The target is Regulator of microtubule dynamics protein 1-like, from Aculeata.

Target sequence: MLTTKLCTISSFTAMGIWGLTKKRGDNEAIITTKEVLIAKADALYEQEQYQEIHDPLINYKDSGDIEIIWRLCRAMYKLSKIVSEVDGKKLIFEAYDLILEALEIKEDNWAPHKWASILLNSKTLYEGVKAQIKESYNIKKHMLVYFMIIY

Starting binder sequence: DRIERYEEIFRRAREEAEDIEDPRERYNAIFDKAQAEILADDNVDDLTPKESLFLLALLLLIGVPSEGGLSEETFDRIERTIFGMLYDDDDDD

Predicted starting complex, target first:
């Protein structure tokens, strides 16, 4: 029963994807590739394998895909904690720029707001206490949007 | 301690906003007042990174209703989320 259900679900998904992708090849193949990239990134994050997330996803930083971009930024944040201070700073500043681009694409997704708060906090720690307190207004705004979506 | 010098700023910001009925407007008024006074403090640059993170956490929390406005469970969830985000102790939701 359970094995048959899992097979059936998997078969329906594959059949549906294959039928549609035959008609729209390039676009559906890209969508399927995206789904695989996201699933793998999430699995690797659970394993704390942040470099293995970063290296493939950095090639898609200009894709305009917020689901890829925020996962890349999350991995860059975690990497920043385990590399040199110079490389970690570069990762944080780059990740913040990328998360702002994701917010320009879609302002109503919870994940870019969460990661904008985290990354801006990390960025201002490098810049100093006054920068952190000045930027606290923006950290607050992102957290409030995140809370509003989650609640 | 150095954070204690900001406690009066937070207390005054709450007092000045106590007549604001809308909880969101009250939260923002408290935040804006406290932030401005902290930035006006000539000694704020003397804080260590640990002290500045704690001050930021307090600033984000100071306007959240603690009496009559939110359940204890909801307040605790907000507090955990803010601290998790700032202190690198957060699980992805």
């Amino acid at each position: 029963m359970l094995t048959t259900k899992l097979c059936t679900i998997s078969s329906f998904t594959a059949m549906g994807i294959w039928g549609l992708t035959k008609k729209r090849g390039d676009n559906e193949a890209i969508i399927t590739t995206k789904e695989v990239l996201i699933a793998k990134a999430d699995a690797l994050y659970e394993q704390e394998q942040y470099q293995e997330i970063h290296d493939p996803l950095i090639n898609y930083k200009d894709s305009g895909d917020i689901e890829i971009i925020w996962r890349l930024c999350r991995a860059m944040y975690k990497l920043s904690k385990i590399v040199s201070e110079v490389d970690g700073k570069k990762l944080i500043f780059e990740a913040y720029d990328l998360i702002l681009e994701a917010l320009e694409i879609k302002e109503d997704n919870w994940a870019p707001h969460k990661w904008a708060s985290i990354l801006l906090n990390s960025k201002t720690l490098y810049e100093g206490v006054k920068a952190q307190i000045k930027e606290s207004y923006n950290i607050k705004k992102h957290m409030l949007v995140y809370f509003m979506i989650i609640y | 301690d150095r954070i204690e010098r900001y406690e009066e700023i937070f207390r005054r910001a709450r007092e000045e906003a106590e007549d604001i009925e809308d909880p969101r407007e009250r939260y923002n008024a408290i935040f804006d007042k406290a932030q401005a006074e902290i930035l006006a403090d000539d000694n704020v640059d003397d804080l260590t990174p640990k002290e500045s993170l704690f001050l930021l956490a307090l600033l984000l929390l100071i306007g959240v209703p603690s009496e009559g406005g939110l359940s204890e469970e909801t307040f605790d969830r907000i507090e955990r989320t803010i601290f998790g985000m700032l202190y690198d102790d957060d699980d992805d939701d």

All structures and effects on binding here are computed predictions, presumably sensible but not measured.

## Mutant 1: I82V, L86Y

With I82V and L86Y, predicted affinity falls sharply from that of the starting design, the first incumbent. In binder helix 4, I82 rests on target F147, while L86 contacts target N121 and M143 and hydrogen-bonds to N121 through its backbone. The mutant cannot be placed reliably. Tyrosine may crowd this site, or valine may cover the target's ring too thinly.

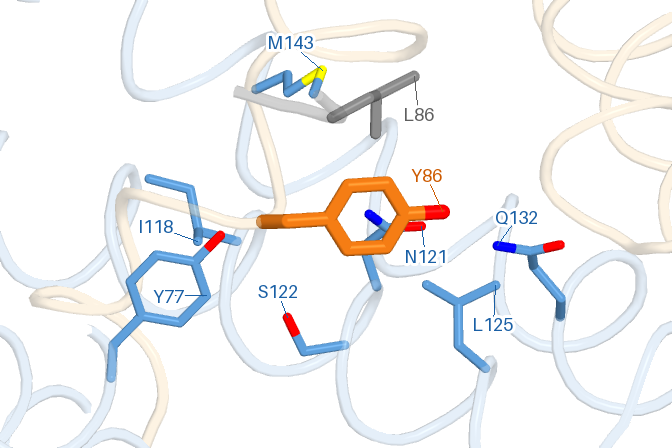
L86Y overlaid on the earlier pose, with the old side chain gray, the new one orange and target residues, including N121 and M143, blue. Throughout, dashed lines are the polar contacts of just the one model drawn; only those that persist from model to model count as bonds in the text.

## Mutant 2: F31T, I38E

F31T and I38E are expected to hurt badly. In binder helix 2, F31 lies across target S136, Y137 and K140, and I38 meets target I133. No dependable complex emerges, plausibly because threonine cannot replace the ring's broad surface and glutamate puts a charge against a nonpolar side chain.

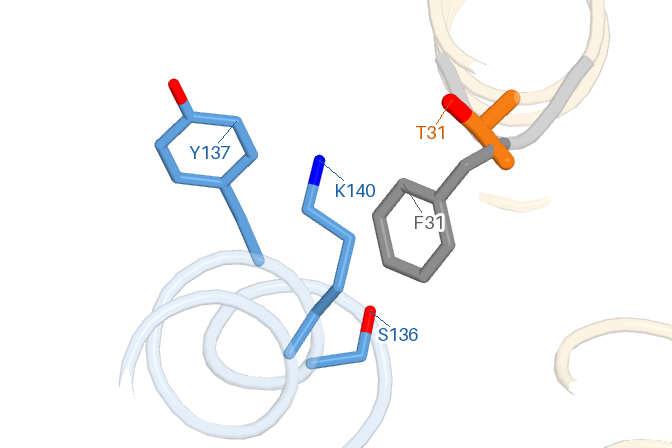
F31T overlaid on the earlier pose, beside target S136, Y137 and K140.

## Mutant 3: S52G, D93N

S52G and D93N raise predicted affinity, and both pass into the new incumbent. In binder helix 3, S52 contacts target V129 and hydrogen-bonds to target Q132, whereas glycine only grazes them. In the binder's tail, D93 skims target W110 and K114, while N93 makes a backbone hydrogen bond to target R74. Binder L55 also gains contact with target I133, and binder T81 a hydrogen bond to target Y151. The helices may settle better without the serine, but neither edit is tested alone.

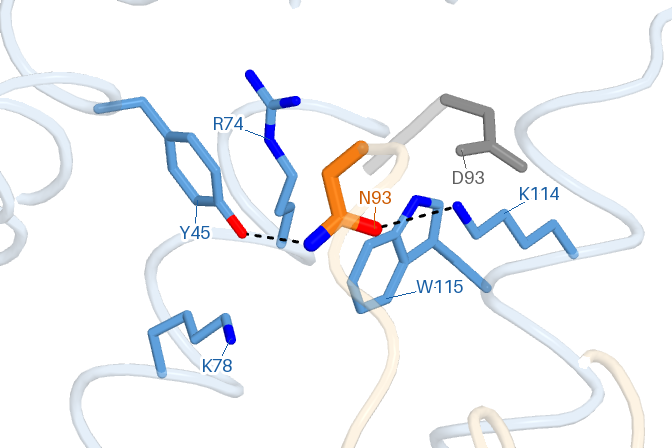
D93N near target R74 and K114, with the old binder overlaid on the new pose.

## Mutant 4: L60P, D90E

Combining L60P with D90E sends predicted affinity far down. Binder L60 sits against target K140 and M143, and binder D90 forms a salt bridge with target K114. The mutant's placement is uncertain. Glutamate keeps the charge, so the likelier cause is proline, which lacks the backbone amide hydrogen that helps hold helix 3 together.

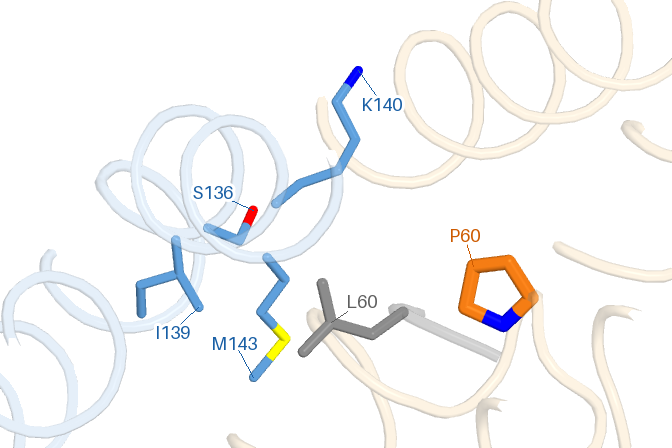
L60P overlaid on the earlier pose, near target I139, K140 and M143.

## Mutant 5: I38F, N93V

I38F and N93V bring a large drop in predicted affinity. The incumbent's I38 touches target I133 and its N93 backbone bonds to target R74, but the mutant finds no convincing fit. Valine could in principle keep a backbone bond, which casts suspicion on the bulk of phenylalanine.

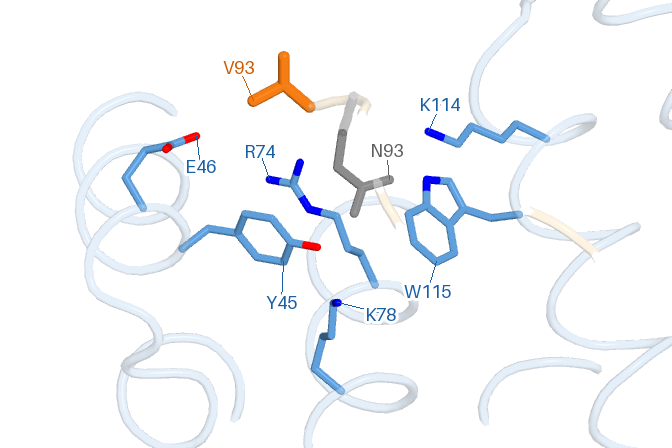
N93V among target residues including R74, K78 and K114.

## Mutant 6: Q35H, R77Y

Together, Q35H and R77Y are expected to hurt greatly. Binder Q35 hydrogen-bonds to target S136 and the backbone of target I133 and K134, and histidine loses the K134 bond. Binder R77 leans on target Y151, whereas tyrosine bonds to target S117 and contacts target M143 and F147. The binder shifts, its L70 and E73 replacing I78 and T81 against target F147, and its L60 leaving target M143. The new contacts apparently do not repay the disturbance.

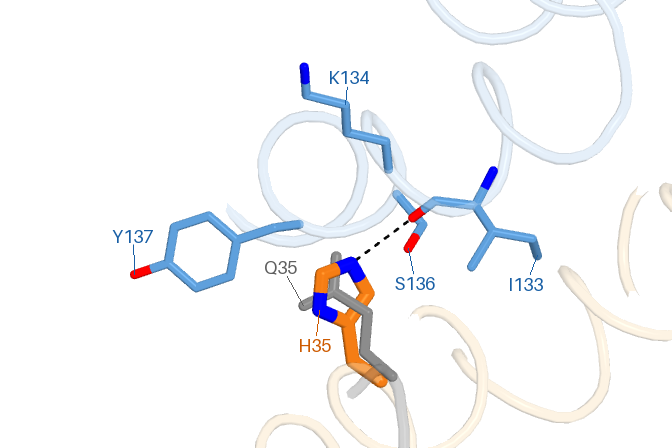
Q35H beside target I133, K134, S136 and Y137.

## Mutant 7: R24A, V44P

After R24A and V44P, predicted affinity falls steeply. Binder R24 contacts target M148, and V44, in a binder loop, contacts target K130. No trustworthy arrangement remains. Proline may bend the loop unfavorably, and alanine probably cannot reach the methionine.

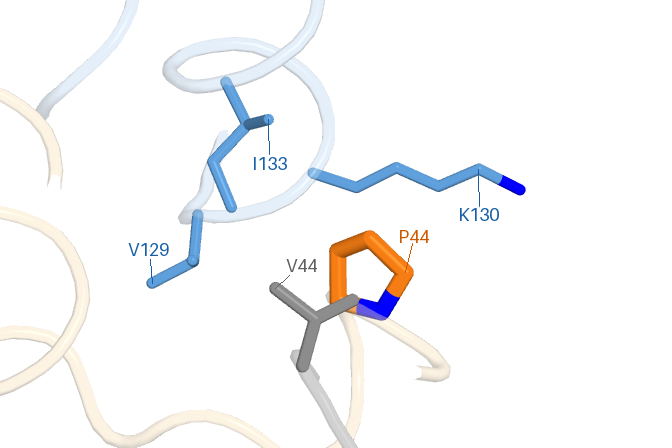
V44P beside target V129, K130 and I133.

## Mutant 8: F31S, N93R

F31S with N93R is expected to do considerable harm. The edits remove the binder's ring from target S136, Y137 and K140 and put a positive charge near target R74. Lost packing and charge repulsion are both plausible, though the mutant complex is too uncertain to show either.

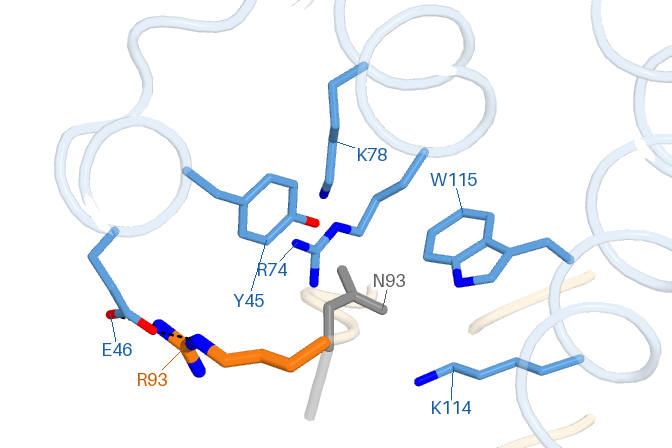
N93R near target E46, R74, K78 and K114.

## Mutant 9: R24L, L53K

R24L and L53K leave predicted affinity about level, and neither is kept. Binder position 24 trades target M148 for target L144, and binder K53 contacts target L125 just as leucine does. Lysine's carbon chain can probably stand in for leucine while its charge reaches water.

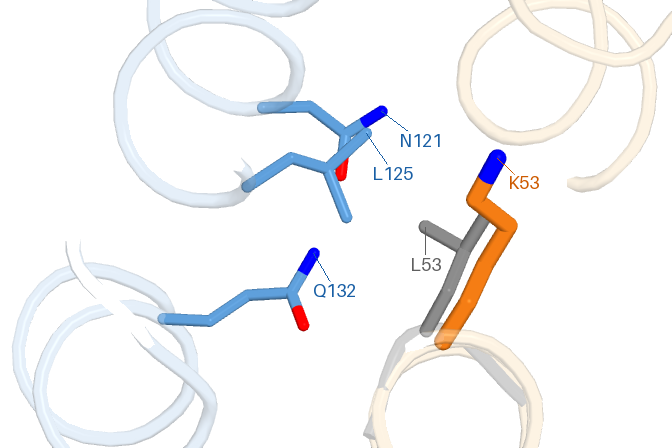
L53K beside target N121, L125 and Q132.

## Mutant 10: L59R, M85I

The pair L59R and M85I lowers predicted affinity severely. Binder L59 only brushes target I133 and S136, but binder M85 nestles among target K114, I118, M143 and Y146. The mutant has no well-defined binding position. Branched isoleucine may fit that hollow less well than flexible methionine, or arginine may bury a charge.

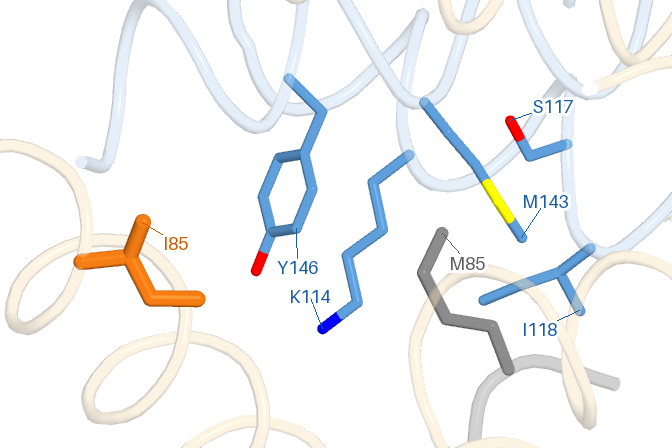
M85I overlaid on the earlier pose, among target K114, I118, M143 and Y146.

## Mutant 11: F31I, D32N

F31I and D32N are expected to hurt substantially. Binder F31 covers target S136, Y137 and K140, while binder D32 hardly reaches the latter two. The mutant does not dock convincingly. A nonpolar side chain alone may be insufficient at 31, although losing a negative charge near the target lysine could also matter.

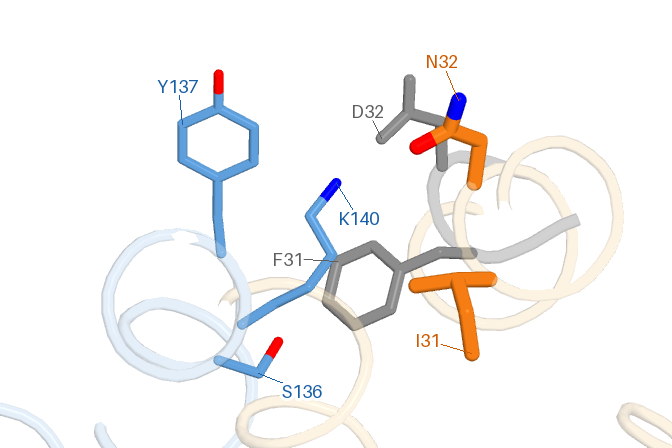
F31I and D32N overlaid on the earlier pose, beside target S136, Y137 and K140.

## Mutant 12: I38M, P49E

With I38M and P49E, predicted affinity drops far below the incumbent's. Binder I38 meets target I133, and P49, at the start of binder helix 3, lightly touches target L125, V129 and Q132. The new contacts are unresolved. Either a stiff nonpolar side chain at 38 or proline's shaping of the helix start may be missed.

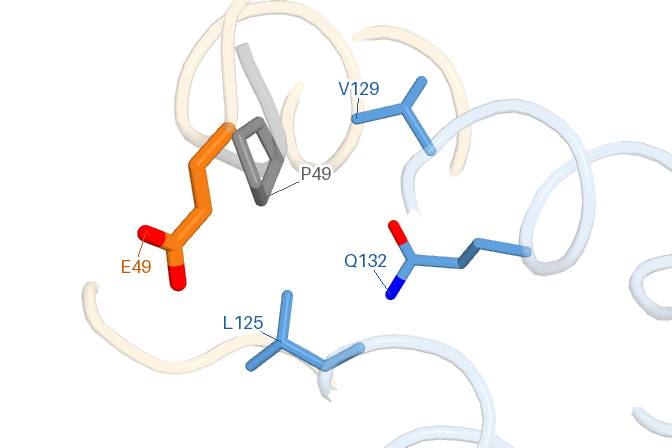
P49E near target L125, V129 and Q132.

## Mutant 13: R5K, I38M

R5K and I38M cut predicted affinity heavily. Binder position 5 has no lasting target contact before or after. Methionine still meets target I133, but binder L55 loses that residue, binder Y27 leaves target L144, and binder Q35 loses its bond to the target K134 backbone. A new bond from binder D45 to the target K130 backbone seems poor compensation. I38M, shared with mutant 12, is the likelier culprit.

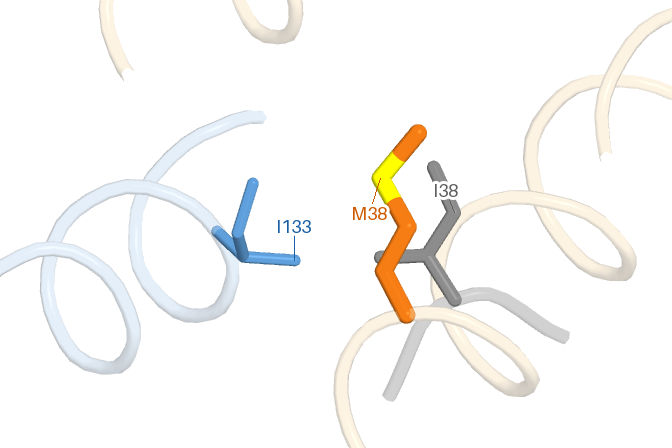
I38M beside target I133.

## Mutant 14: L47A, L59Q

L47A and L59Q are expected to be very damaging. Binder loop residue L47 covers target V129, while binder L59 lies at the fringe of target I133 and S136. The mutant cannot be positioned with confidence. Both edits remove nonpolar surface, perhaps loosening the binder's own core as well as the interface.

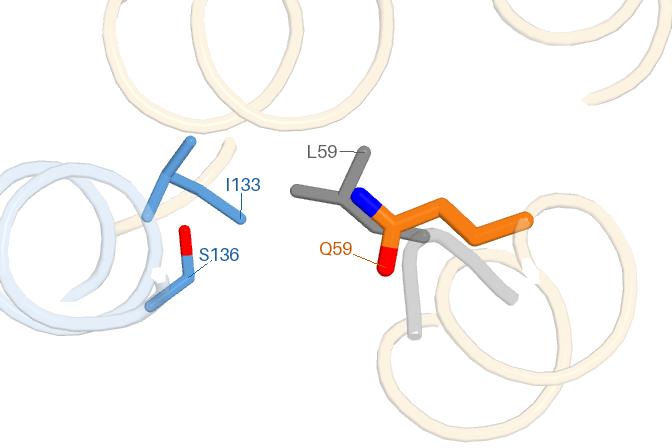
L59Q overlaid on the earlier pose, near target I133 and S136.

## Mutant 15: L59Y, T81V

Under L59Y and T81V, predicted affinity plunges. Binder T81 contacts target Y146 and F147 and hydrogen-bonds to target Y151, and valine offers a similar shape without the hydroxyl. No reliable complex is predicted. Losing that bond may matter, but so may the edit to binder L59, for reasons its faint target contacts do not reveal.

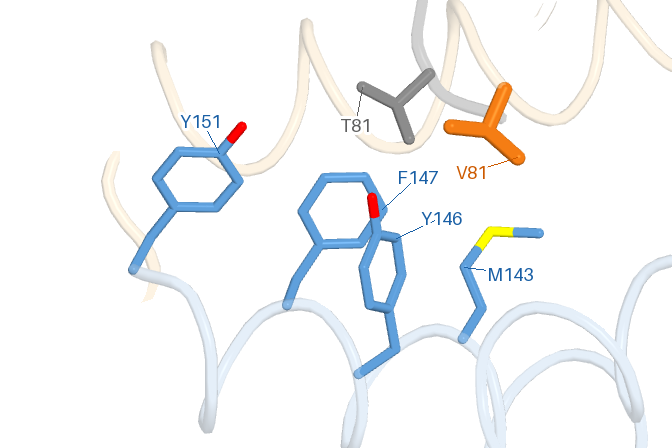
T81V among target M143, Y146, F147 and Y151.

## Mutant 16: L60I, L86A

L60I and L86A are expected to hurt, though less than the earlier losses. Binder I60 keeps target K140 and M143, but binder A86 lets go of target N121 and M143, suggesting that alanine is too short. Elsewhere, binder L39, L56 and L59 gain contacts, while binder Y27, N28 and L55 lose theirs with target L144, K140 and I133, respectively.

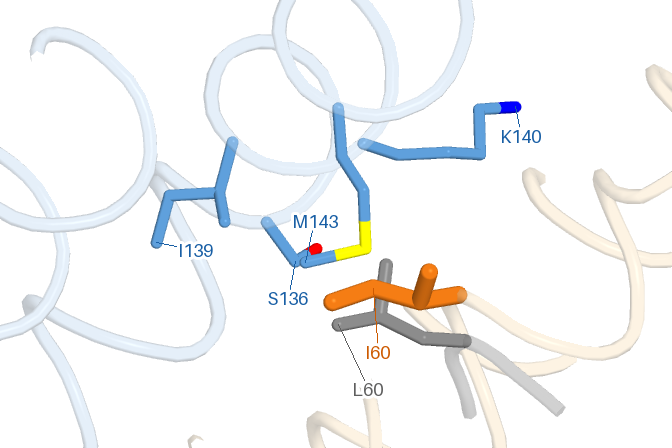
L60I beside target S136, I139, K140 and M143.

## Mutant 17: Q35R, V44L

Q35R and V44L are expected to help, and this mutant becomes the incumbent. Binder R35 keeps glutamine's hydrogen bonds to the backbone of target I133 and K134, gives up the one to target S136, and lies along target K134 and Y137. Binder position 44 moves from target K130 to the nonpolar target pair V129 and I133, and binder D90 gains a salt bridge with target K78. Both longer side chains plausibly improve packing, but their contributions cannot be separated.

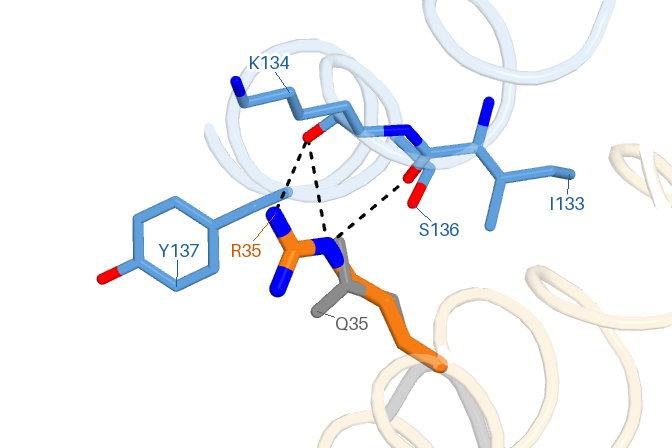
Q35R beside target I133, K134, S136 and Y137.

## Mutant 18: P49D, L56N

P49D and L56N pull predicted affinity far below that of the new incumbent. There, binder P49 makes a backbone hydrogen bond to target Q132, and binder L56 presses against target S136. The mutant's binding geometry is unclear. Polar replacements may unsettle helix 3 or be costly to bury.

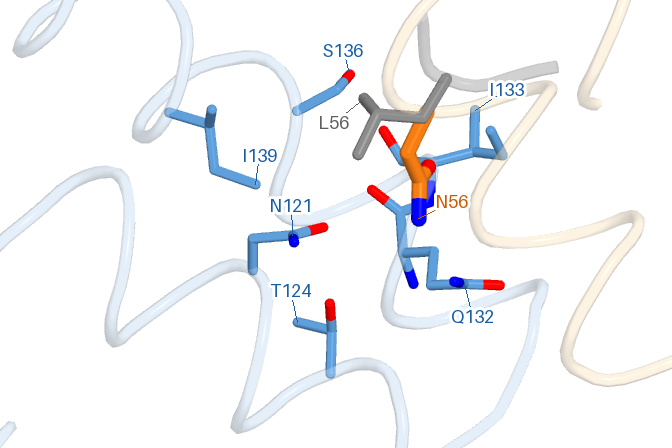
L56N overlaid on the earlier pose, near target Q132, I133, S136 and I139.

## The resulting design

The best design is mutant 17, which carries Q35R, V44L, S52G and D93N. Its predicted affinity is far above the starting design's, and its interface is modelled with confidence.

Final sequence: DRIERYEEIFRRAREEAEDIEDPRERYNAIFDKARAEILADDNLDDLTPKEGLFLLALLLLIGVPSEGGLSEETFDRIERTIFGMLYDDDDDN

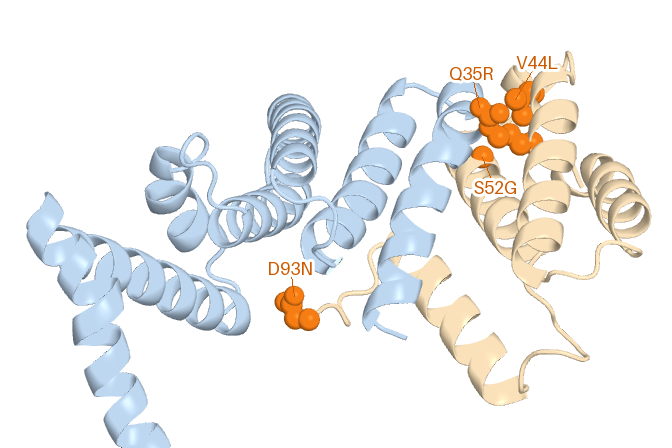
The final complex, with the target pale blue, the binder pale orange and side chains that differ from the start as orange spheres.

## What the predictions favor

Because all edits come in pairs, preferences at single positions are inferences. The predictions favor nonpolar cover for target V129 and I133, supplied by binder I38, L39, L44, L47 and L55. Beside this patch, they favor an aromatic ring at binder 31 against target Y137 and K140, and a long hydrogen-bond donor at binder 35 that reaches the target backbone. Binder L56 extends the packing to target S136.

Around target M143 and F147, the favored surface is again nonpolar: binder L60, I78, I82, flexible M85 and medium-sized L86. Polar contacts border it, with binder T81 bonding to target Y151 and the binder's acidic D88 and D90 engaging target Y77 and K78.

Binder positions 24 and 53 appear to tolerate other long side chains, and 52 accepts glycine. The predictions argue against shrinking binder F31 or L86, replacing binder I38 or L59 even with bulky uncharged residues, placing proline at 44 or 60, and making the central nonpolar contacts polar.